An asparagine in a target loop sits where both chains of this antibody Fv meet, with a heavy-chain tryptophan against it and the light-chain CDR3 hydrogen-bonded to it. The target is a low-complexity protein from the uncultured archaeon A07HR60.

Target sequence: MTQDDLSIPNSDEISPADIHPNANLSEASLRNANLSGADLRGADLQDANLTAADLRESLLTGADLSNADVEDADFTDAHLENADLPADFDTDR

Starting design: VH: QVQLVQSGAEVKKPGASVKVSCKASGYTDGFYYIHWVRQAPGQGLEWMGWINPEIGIANYAQKFQGRVTMTRDTSISTAYMELSRLRSDDTAVYYCARMIFDYDDGDLKVTVYWGQGTLVTVSS VL: DIQMTQSPSSLSASVGDRVTITCRASQSIRSSLNWYQQKPGKAPKLLIYAADNLESGVPSRFSGSGSGTDFTLTISSLQPEDFATYYCQQFLRAPNTFGQGTKVEIK

In silico complex, binder last:
């Protein structure tokens, strides 16, 4: 897992330094973000915009993604144990 | 290594509240939640909820919503579970547990430490 | 909520027997399942984590298998100290529900 490649192109308020365990990212604009390999364990992502975000191999254990928009987001090999997931989330995606 | 030491047994009347403490000694390396689990006499284990000790946010089983509060005091490494409006069927041993998730080189390792349990007896 | 159903609820077996306990989840939990042993008057003890990983210090006669919805705890040669109640617990999502337990009695 690597942190060197994080990018957050659609926010002036969130930078790669804000991506860490237990981060408060509620309502964050993370559209098209490269969060692959990111450590977001226990993060608050309620109502966040994660459309088309790259979350491959990320750590999302215990994260709260309630009401997050995850359309076209890539969760391949993400760790989702105890995550609060959006309604209709397919855990095999 | 972590040891979890819970507060002593309690006897309560119906309608009262009880607050059980769970103090950790030693250092925990890794991401963890503190769980509360109870066991009524002769019965199985019942999950009550957890608290994220870093940010103080808790998640409760629906059965206990409105009656349970889980908190922590990071300065003394202690978690608390308070159950209100007690009734006789709340008589149980109450356990705290730390469930630790470690993703060393992408492989999940789970470790669980348990407190010794706290008997709460609710008698009319 | 994910329901966890253990089978059997109890069993009696002789020393040396192979014992199999099953746990079924009401929906897929992938491999997010722990097995615990509990002896009378004691806190539970972790035996197997994440379906098939033996916890440190646990005898090799214990093993776990399964993924998805069907899981098995096996004791390859039952010993007198294995008299206990065994629980599965899923940890894929809250509430982290337990199975109802399987009491193992030694004949």
């Amino acid at each position: 897992m690597t942190q060197d490649d994080l990018s957050i192109p659609n926010s002036d308020e969130i930078s790669p330094a804000d991506i860490h365990p237990n981060a408060n990212l509620s309502e964050a604009s993370l559209r098209n973000a490269n969060l692959s390999g990111a450590d977001l364990r226990g993060a608050d992502l309620q109502d966040a915009n994660l459309t088309a975000a790259d979350l491959r191999e990320s750590l999302l254990t215990g994260a709260d993604l309630s009401n997050a928009d995850v359309e076209d987001a890539d969760f391949t090999d993400a760790h989702l144990e105890n995550a609060d997931l959006p309604a209709d989330f397919d855990t095999d995606r | 290594q972590v040891q979890l030491v819970q507060s002593g047994a309690e006897v309560k009347k119906p309608g009262a509240s009880v607050k059980v403490s769970c103090k950790a000694s030693g250092y925990t390396d890794g991401f963890y939640y503190i769980h509360w689990v109870r066991q009524a006499p002769g019965q199985g284990l019942e999950w009550m909820g957890w608290i994220n000790p870093e940010i103080g946010i808790a998640n409760y089983a629906q059965k206990f919503q409105g009656r349970v509060t889980m908190t922590r005091d990071t300065s003394i490494s202690t978690a608390y579970m308070e159950l209100s409006r007690l009734r006789s069927d709340d008589t149980a041993v109450y356990y705290c547990a730390r469930m630790i998730f470690d993703y060393d080189d992408g492989d999940l390792k789970v470790t669980v430490y348990w407190g010794q349990g706290t008997l709460v007896t609710v008698s009319s | 909520d994910i329901q966890m159903t253990q089978s059997p609820s109890s069993l009696s077996a002789s020393v040396g027997d192979r014992v199999t306990i099953t746990c079924r989840a009401s929906q897929s939990i992938r491999s997010s399942l722990n097995w615990y042993q509990q002896k009378p008057g004691k806190a539970p003890k972790l035996l197997i984590y994440a379906a098939d990983n033996l916890e440190s210090g646990v005898p090799s006669r214990f093993s776990g298998s399964g993924s998805g919805t069907d899981f098995t705890l096996t004791i390859s040669s039952l010993q007198p100290e294995d008299f206990a109640t065994y629980y599965c617990q899923q940890f894929l999502r809250a509430p982290n529900t337990f199975g109802q337990g399987t009491k193992v009695e030694i004949k």

Every structure and outcome here comes from comparing computer predictions, and none was measured. Numbering is sequential along each chain and follows no antibody scheme.

### Candidate 1

If you make heavy-chain Asn52→Asp with light-chain Phe91→Trp/Leu92→Phe, predicted binding drops sharply. In the starting design, heavy-chain Asn52 hydrogen-bonds to target Asn22, light-chain Phe91 rests on target Glu81, and light-chain Leu92 pairs its backbone with that of target Asn82. The variant cannot be placed reliably, so the cause stays open.

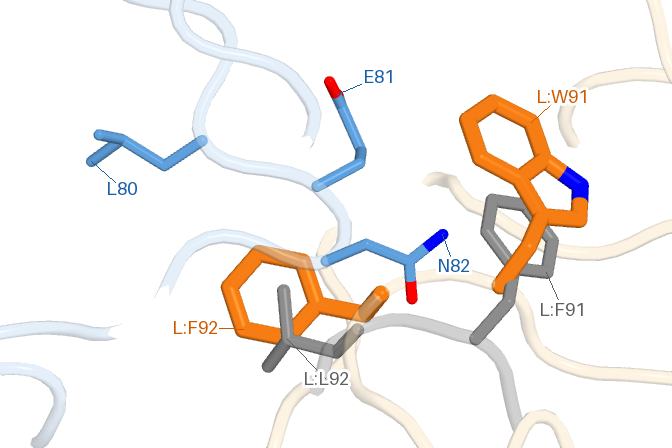
Light-chain Phe91→Trp/Leu92→Phe near target Leu80, Glu81 and Asn82, with old side chains gray, new ones orange and target residues blue. Dashes in these pictures mark polar contacts in a single prediction; the text goes by what most predictions agree on, which may be fewer bonds.

### Candidate 2

According to the prediction, the light-chain Phe91→Pro variant binds worse than the current lead, still the starting design. Its pose is uncertain, but proline removes the ring that lay against target Glu81 and may also distort the loop.

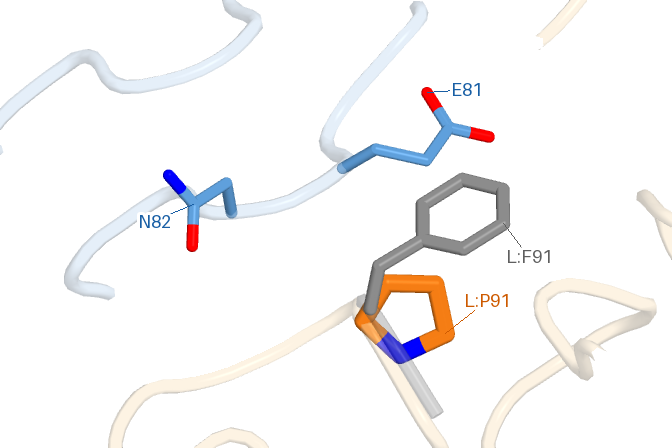
Light-chain Phe91→Pro beside target Glu81 and Asn82.

### Candidate 3

Heavy-chain Tyr33→Phe gives a better predicted binder and becomes the current lead. The hydrogen bond to the backbone of target Gly62 goes, while the ring stays against that glycine. Possibly the hydroxyl's bond did not repay the cost of taking it out of water.

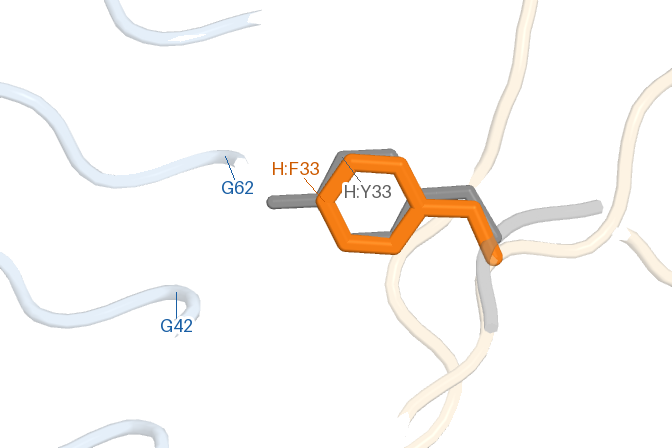
Heavy-chain Tyr33→Phe with target Gly42 and Gly62.

### Candidate 4

Carrying light-chain Ala94→Leu, the binder forms a modelled interaction that about matches the current lead's. Leucine settles against target Asn82, which alanine only grazed. Meanwhile heavy-chain Phe33 leaves target Gly62, and light-chain Phe91 loses a backbone hydrogen bond to target Asn82. Gain and loss may cancel, and the mutation is not kept.

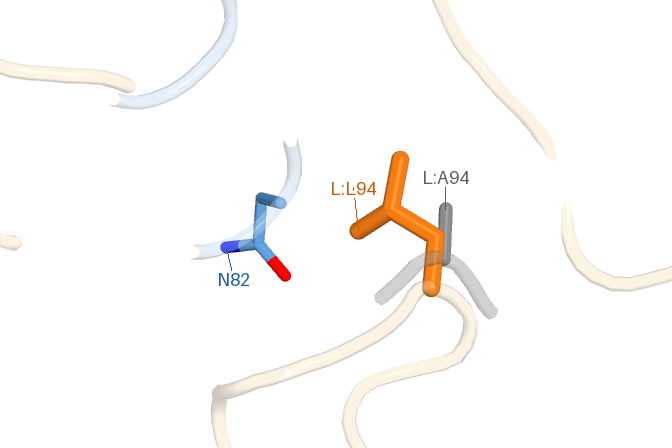
Light-chain Ala94→Leu next to target Asn82.

### Candidate 5

Predicted engagement of the target intensifies with heavy-chain Ile57→Arg/Phe101→Asp/Asp105→Ser, and all three carry forward. Where isoleucine had no lasting contact, Arg57 hydrogen-bonds to the backbone of target Gly62 and forms a salt bridge with target Asp84. Heavy-chain Asp101 keeps the backbone bond to target Arg41 but gives up the ring's contact with target Thr61, and heavy-chain position 105 stays out of the interface.

Around target Asn82, light-chain Ala94 gains a backbone hydrogen bond and heavy-chain Trp50 loses its packing. A long, positive side chain reaching an acidic patch is a plausible explanation, though no mutation is isolated.

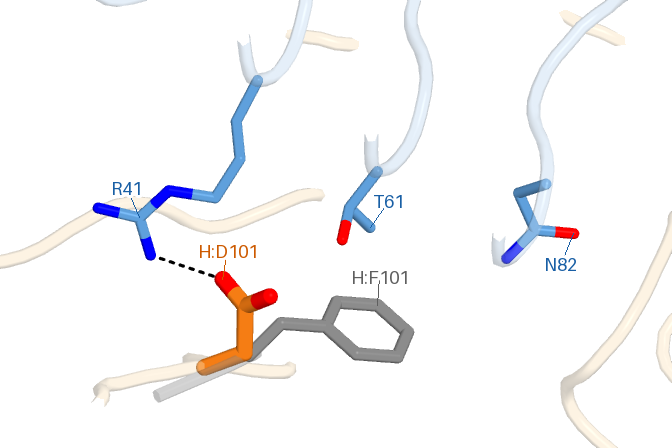
Heavy-chain Phe101→Asp with target Arg41, Thr61 and Asn82.

### Candidate 6

Make heavy-chain Phe31→Leu/Tyr103→Arg with light-chain Arg93→Tyr, and computed binding falls a long way. Heavy-chain position 31 keeps target Arg41 but loses target Gly42. Heavy-chain Tyr103 lay across target Arg41, Leu59 and His79, whereas arginine holds only the leucine.

Light-chain Tyr93 adds packing and a hydrogen bond at target Thr91, evidently too little to compensate. Lost aromatic surface and a positive charge near target Arg41 could both hurt.

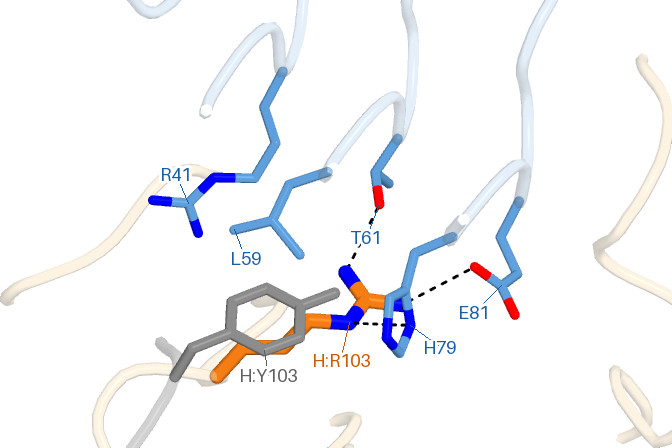
Heavy-chain Tyr103→Arg among target Arg41, Leu59, Thr61, His79 and Glu81.

### Candidate 7

The light-chain Phe91→Arg variant is predicted to bind worse than the current lead. You might expect a salt bridge with target Glu81, but arginine only brushes that residue, and light-chain Leu92 stops packing against it too. This spot seems to prefer a ring lying along the glutamate to a flexible countercharge.

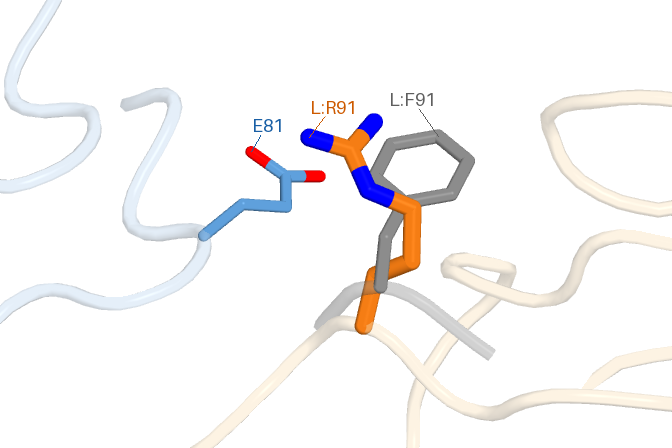
Light-chain Phe91→Arg beside target Glu81.

### Candidate 8

Light-chain Leu92→Ile/Asn96→Thr is expected to be a far poorer binder than the current lead. Isoleucine preserves the backbone pairing with target Asn82 but leans on target Thr91 instead of Glu81. Threonine touches target Asn82 without the hydrogen bond that light-chain Asn96 supplied.

Heavy-chain Asp101 and Tyr103 also let go of target Arg41. Losing an amide partner for the target's asparagine may matter, but the two mutations cannot be separated.

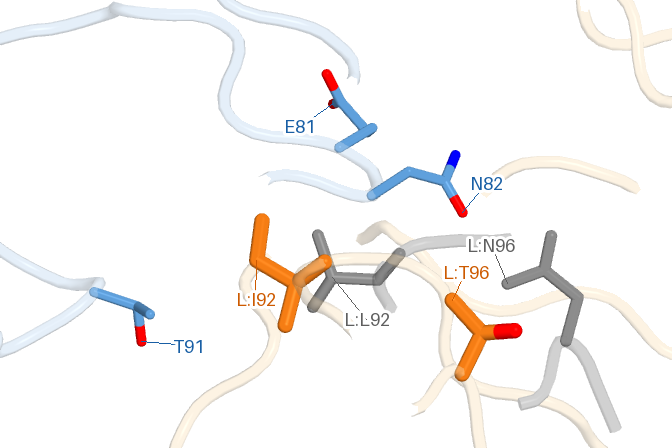
Light-chain Leu92→Ile/Asn96→Thr with target Glu81, Asn82 and Thr91.

### Candidate 9

With heavy-chain Phe31→Gln/Arg57→Pro/Asp102→Tyr, the modelled interaction is far weaker than the current lead's. No dependable pose emerges, so only the old contacts offer clues. Heavy-chain Phe31 covered target Arg41 and Gly42, heavy-chain Arg57 held target Gly62 and Asp84, and the replaced aspartate had no stable partner. Proline cannot reproduce arginine's bonds, though any of the mutations could contribute.

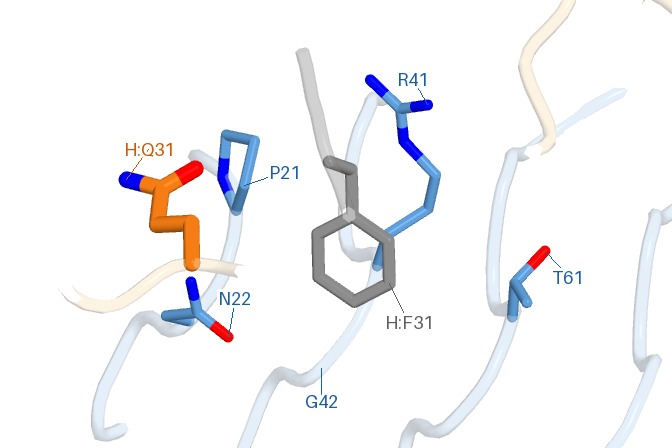
Heavy-chain Phe31→Gln, laid onto the earlier design's pose, near target Asn22, Arg41, Gly42 and Thr61.

### Candidate 10

Predicted engagement is essentially unchanged with light-chain Phe91→Tyr, so the current lead stays. Tyrosine rests on target Glu81 as phenylalanine does and adds a backbone hydrogen bond to target Asn82. The shared six-membered ring appears to be what counts.

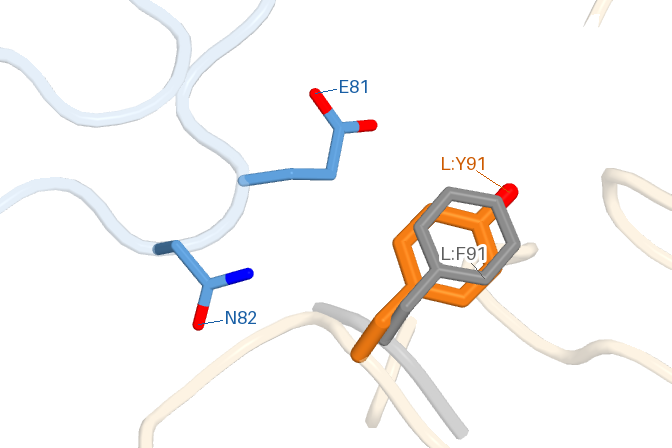
Light-chain Phe91→Tyr with target Glu81 and Asn82.

### Candidate 11

If you combine heavy-chain Phe33→Leu with light-chain Phe91→Tyr, predicted binding goes up, and the pair enters the current lead. Leucine leaves target Gly62 and only skims target Asn82, while tyrosine stays on target Glu81. The gains are nearby: heavy-chain Trp50 packs against and hydrogen-bonds to target Asn82, and heavy-chain Phe31 reaches target Thr61.

Since the tyrosine alone was neutral, leucine probably makes the difference, at least in this pairing. A smaller side chain may let its neighbours seat more closely.

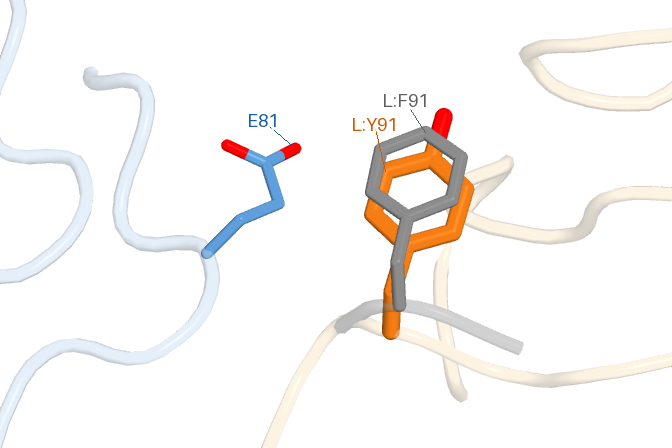
Light-chain Phe91→Tyr beside target Glu81.

### Candidate 12

By the prediction, light-chain Leu92→Asn binds worse than the current lead. Leucine lay against target Glu81 and paired backbones with target Asn82, whereas asparagine makes only glancing contact with target Leu80 through Asn82. The hydrogen bond from heavy-chain Trp50 also disappears. A small polar side chain may support this stretch less well than a bulkier, more hydrophobic one.

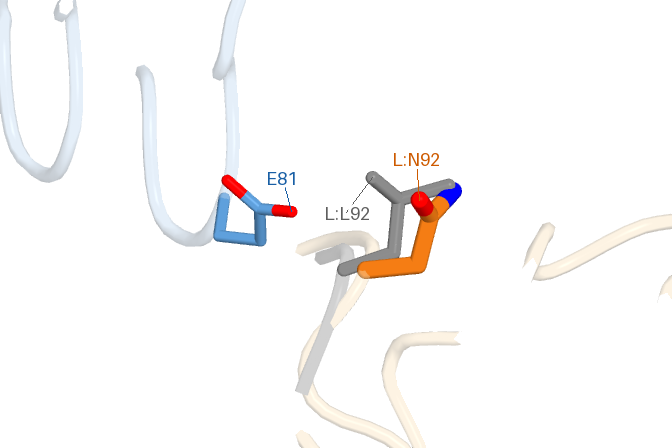
Light-chain Leu92→Asn next to target Glu81.

### Candidate 13

Heavy-chain Arg57→Tyr/Asp102→Asn with light-chain Arg93→Lys makes a poorer predicted binder. Tyrosine hydrogen-bonds to target Asp84, but the salt bridge is gone, along with the bond to target Gly62 and the packing against target Asp64. The other two positions had only marginal contacts, which puts suspicion on heavy-chain position 57 without proving it.

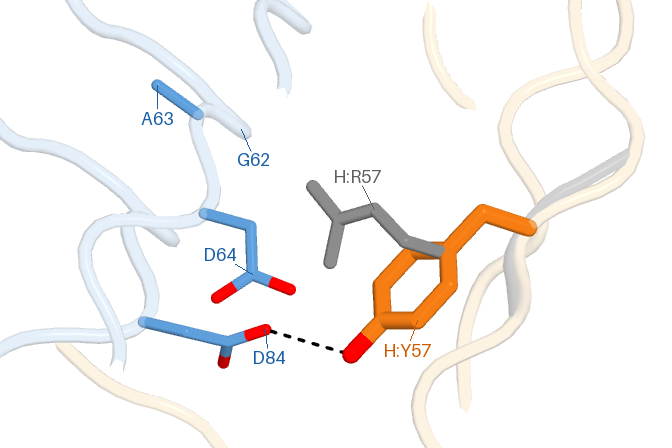
Heavy-chain Arg57→Tyr with target Gly62, Ala63, Asp64 and Asp84.

### Candidate 14

Carrying heavy-chain Leu108→His and light-chain Arg93→Tyr, the binder has a computed interaction on par with the current lead's. Histidine loses the leucine's contact with target His79, while tyrosine packs against and hydrogen-bonds to target Thr91. These may offset each other, and neither is kept.

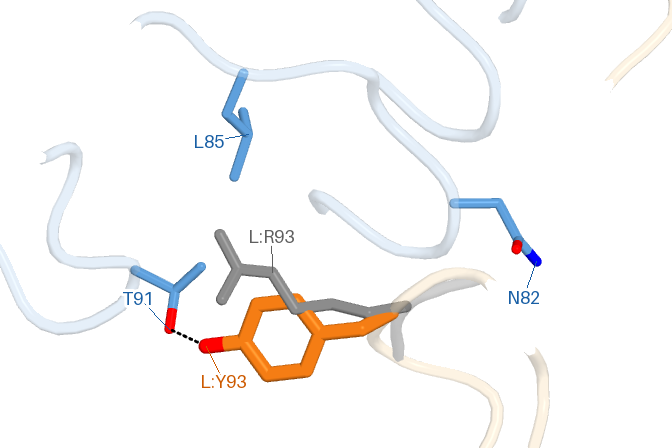
Light-chain Arg93→Tyr near target Asn82, Leu85 and Thr91.

### Candidate 15

Modelled engagement wanes with heavy-chain Arg57→Tyr and light-chain Tyr91→Phe. Either light-chain ring rests on target Glu81, and the two were interchangeable in candidate 10. That strengthens the case against heavy-chain Tyr57, which again offers only a hydrogen bond to target Asp84. A neutral hydroxyl looks like a poor substitute for positive charge between the target's aspartates.

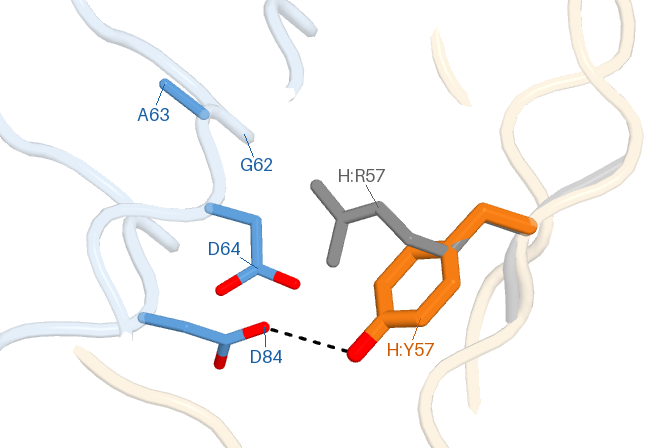
Heavy-chain Arg57→Tyr beside target Gly62, Ala63, Asp64 and Asp84.

### Candidate 16

Make light-chain Ser32→Gly/Ala94→Lys/Asn96→His, and predicted binding goes down steeply. Glycine loses the serine's hydrogen bond to target Glu81, and lysine scarcely reaches target Asp84. Histidine still hydrogen-bonds to target Asn82, but that residue's backbone partner switches from light-chain Leu92 to Tyr91, and its bond to heavy-chain Trp50 is lost. The larger side chains may be shifting the loop.

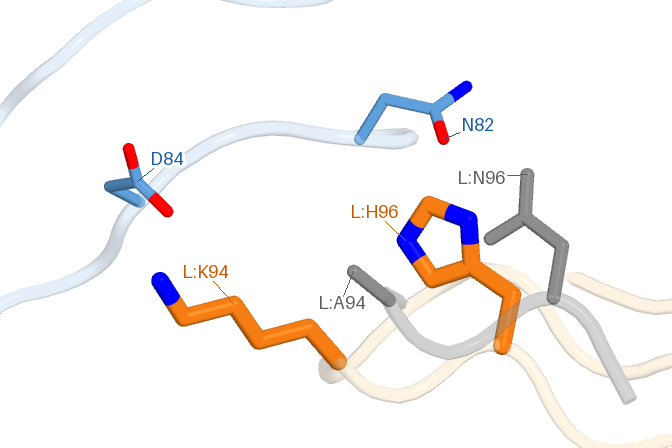
Light-chain Ala94→Lys/Asn96→His with target Asn82 and Asp84.

### Candidate 17

The variant with heavy-chain Tyr103→Phe and light-chain Asn96→His is predicted to bind far worse than the current lead. The contacts don't explain it: phenylalanine still touches target Leu59, and histidine still hydrogen-bonds to target Asn82. Every candidate replacing light-chain Asn96 fares badly, though always alongside other mutations.

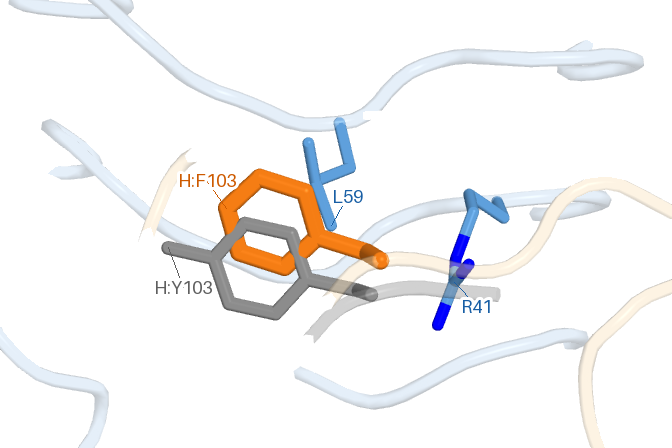
Heavy-chain Tyr103→Phe near target Arg41 and Leu59.

### Candidate 18

Heavy-chain Trp50→Tyr with light-chain Leu92→Tyr/Ala94→Leu is expected to be a better binder and becomes the current lead. Heavy-chain Tyr50 lies against target Asn82 and hydrogen-bonds to its backbone, while light-chain Leu94 and heavy-chain Leu33 close in on the same residue. Light-chain Tyr92 gives up the leucine's packing and backbone bond, but light-chain Arg93 now rests on target Leu85 and forms a salt bridge with target Asp90.

Light-chain Ala94→Leu was neutral by itself on an earlier lead. The benefit may therefore come from repacking the pocket as a group, with no single mutation to credit.

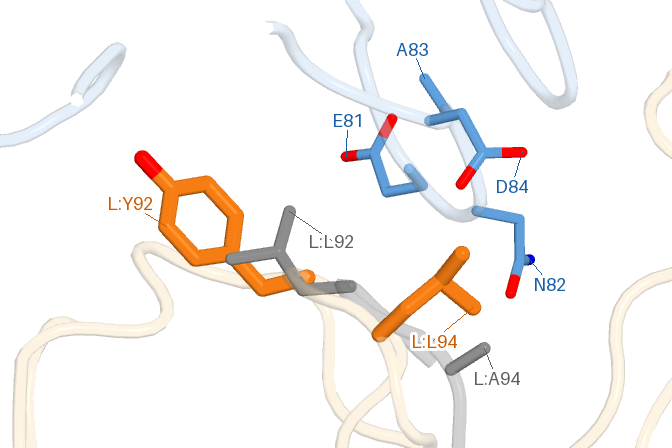
Light-chain Leu92→Tyr/Ala94→Leu with target Glu81, Asn82, Ala83 and Asp84.

### What the predictions favor

Candidate 18 is the best design overall, with a confidently modelled interface and far better predicted binding than the start. It carries heavy-chain Tyr33→Leu/Trp50→Tyr/Ile57→Arg/Phe101→Asp/Asp105→Ser and light-chain Phe91→Tyr/Leu92→Tyr/Ala94→Leu.

Final design: VH: QVQLVQSGAEVKKPGASVKVSCKASGYTDGFYLIHWVRQAPGQGLEWMGYINPEIGRANYAQKFQGRVTMTRDTSISTAYMELSRLRSDDTAVYYCARMIDDYDSGDLKVTVYWGQGTLVTVSS VL: DIQMTQSPSSLSASVGDRVTITCRASQSIRSSLNWYQQKPGKAPKLLIYAADNLESGVPSRFSGSGSGTDFTLTISSLQPEDFATYYCQQYYRLPNTFGQGTKVEIK

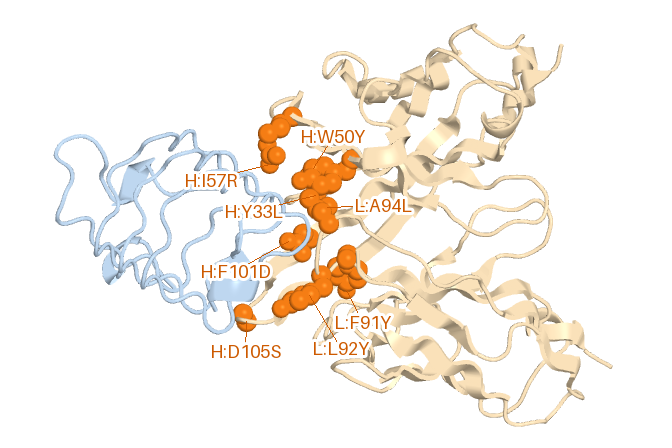
The whole final complex, target pale blue and binder pale orange, with side chains that differ from the start as orange spheres.

The predictions favor a snug pocket around target Asn82, with light-chain Asn96 as its amide partner and heavy-chain Leu33, heavy-chain Tyr50 and light-chain Leu94 as the walls. Next door, target Glu81 suits phenylalanine or tyrosine at light-chain 91, plus a hydrogen bond from light-chain Ser32.

Positive charge is favored at heavy-chain 57, facing target Asp64 and Asp84. Light-chain Arg93 also pairs with target Asp90, though the evidence for needing it is thinner. The patch of target Arg41, Gly42, Leu59 and Thr61 is best covered by the rings of heavy-chain Phe31 and Tyr103, with hydrogen bonds from heavy-chain Asp101, while heavy-chain Asn52 holds target Asn22.

Single mutations argue against proline or arginine at light-chain 91 and asparagine at light-chain 92. Combined mutations argue, less directly, against replacing light-chain Asn96 or heavy-chain Phe31, Arg57 or Tyr103, even with a similar side chain.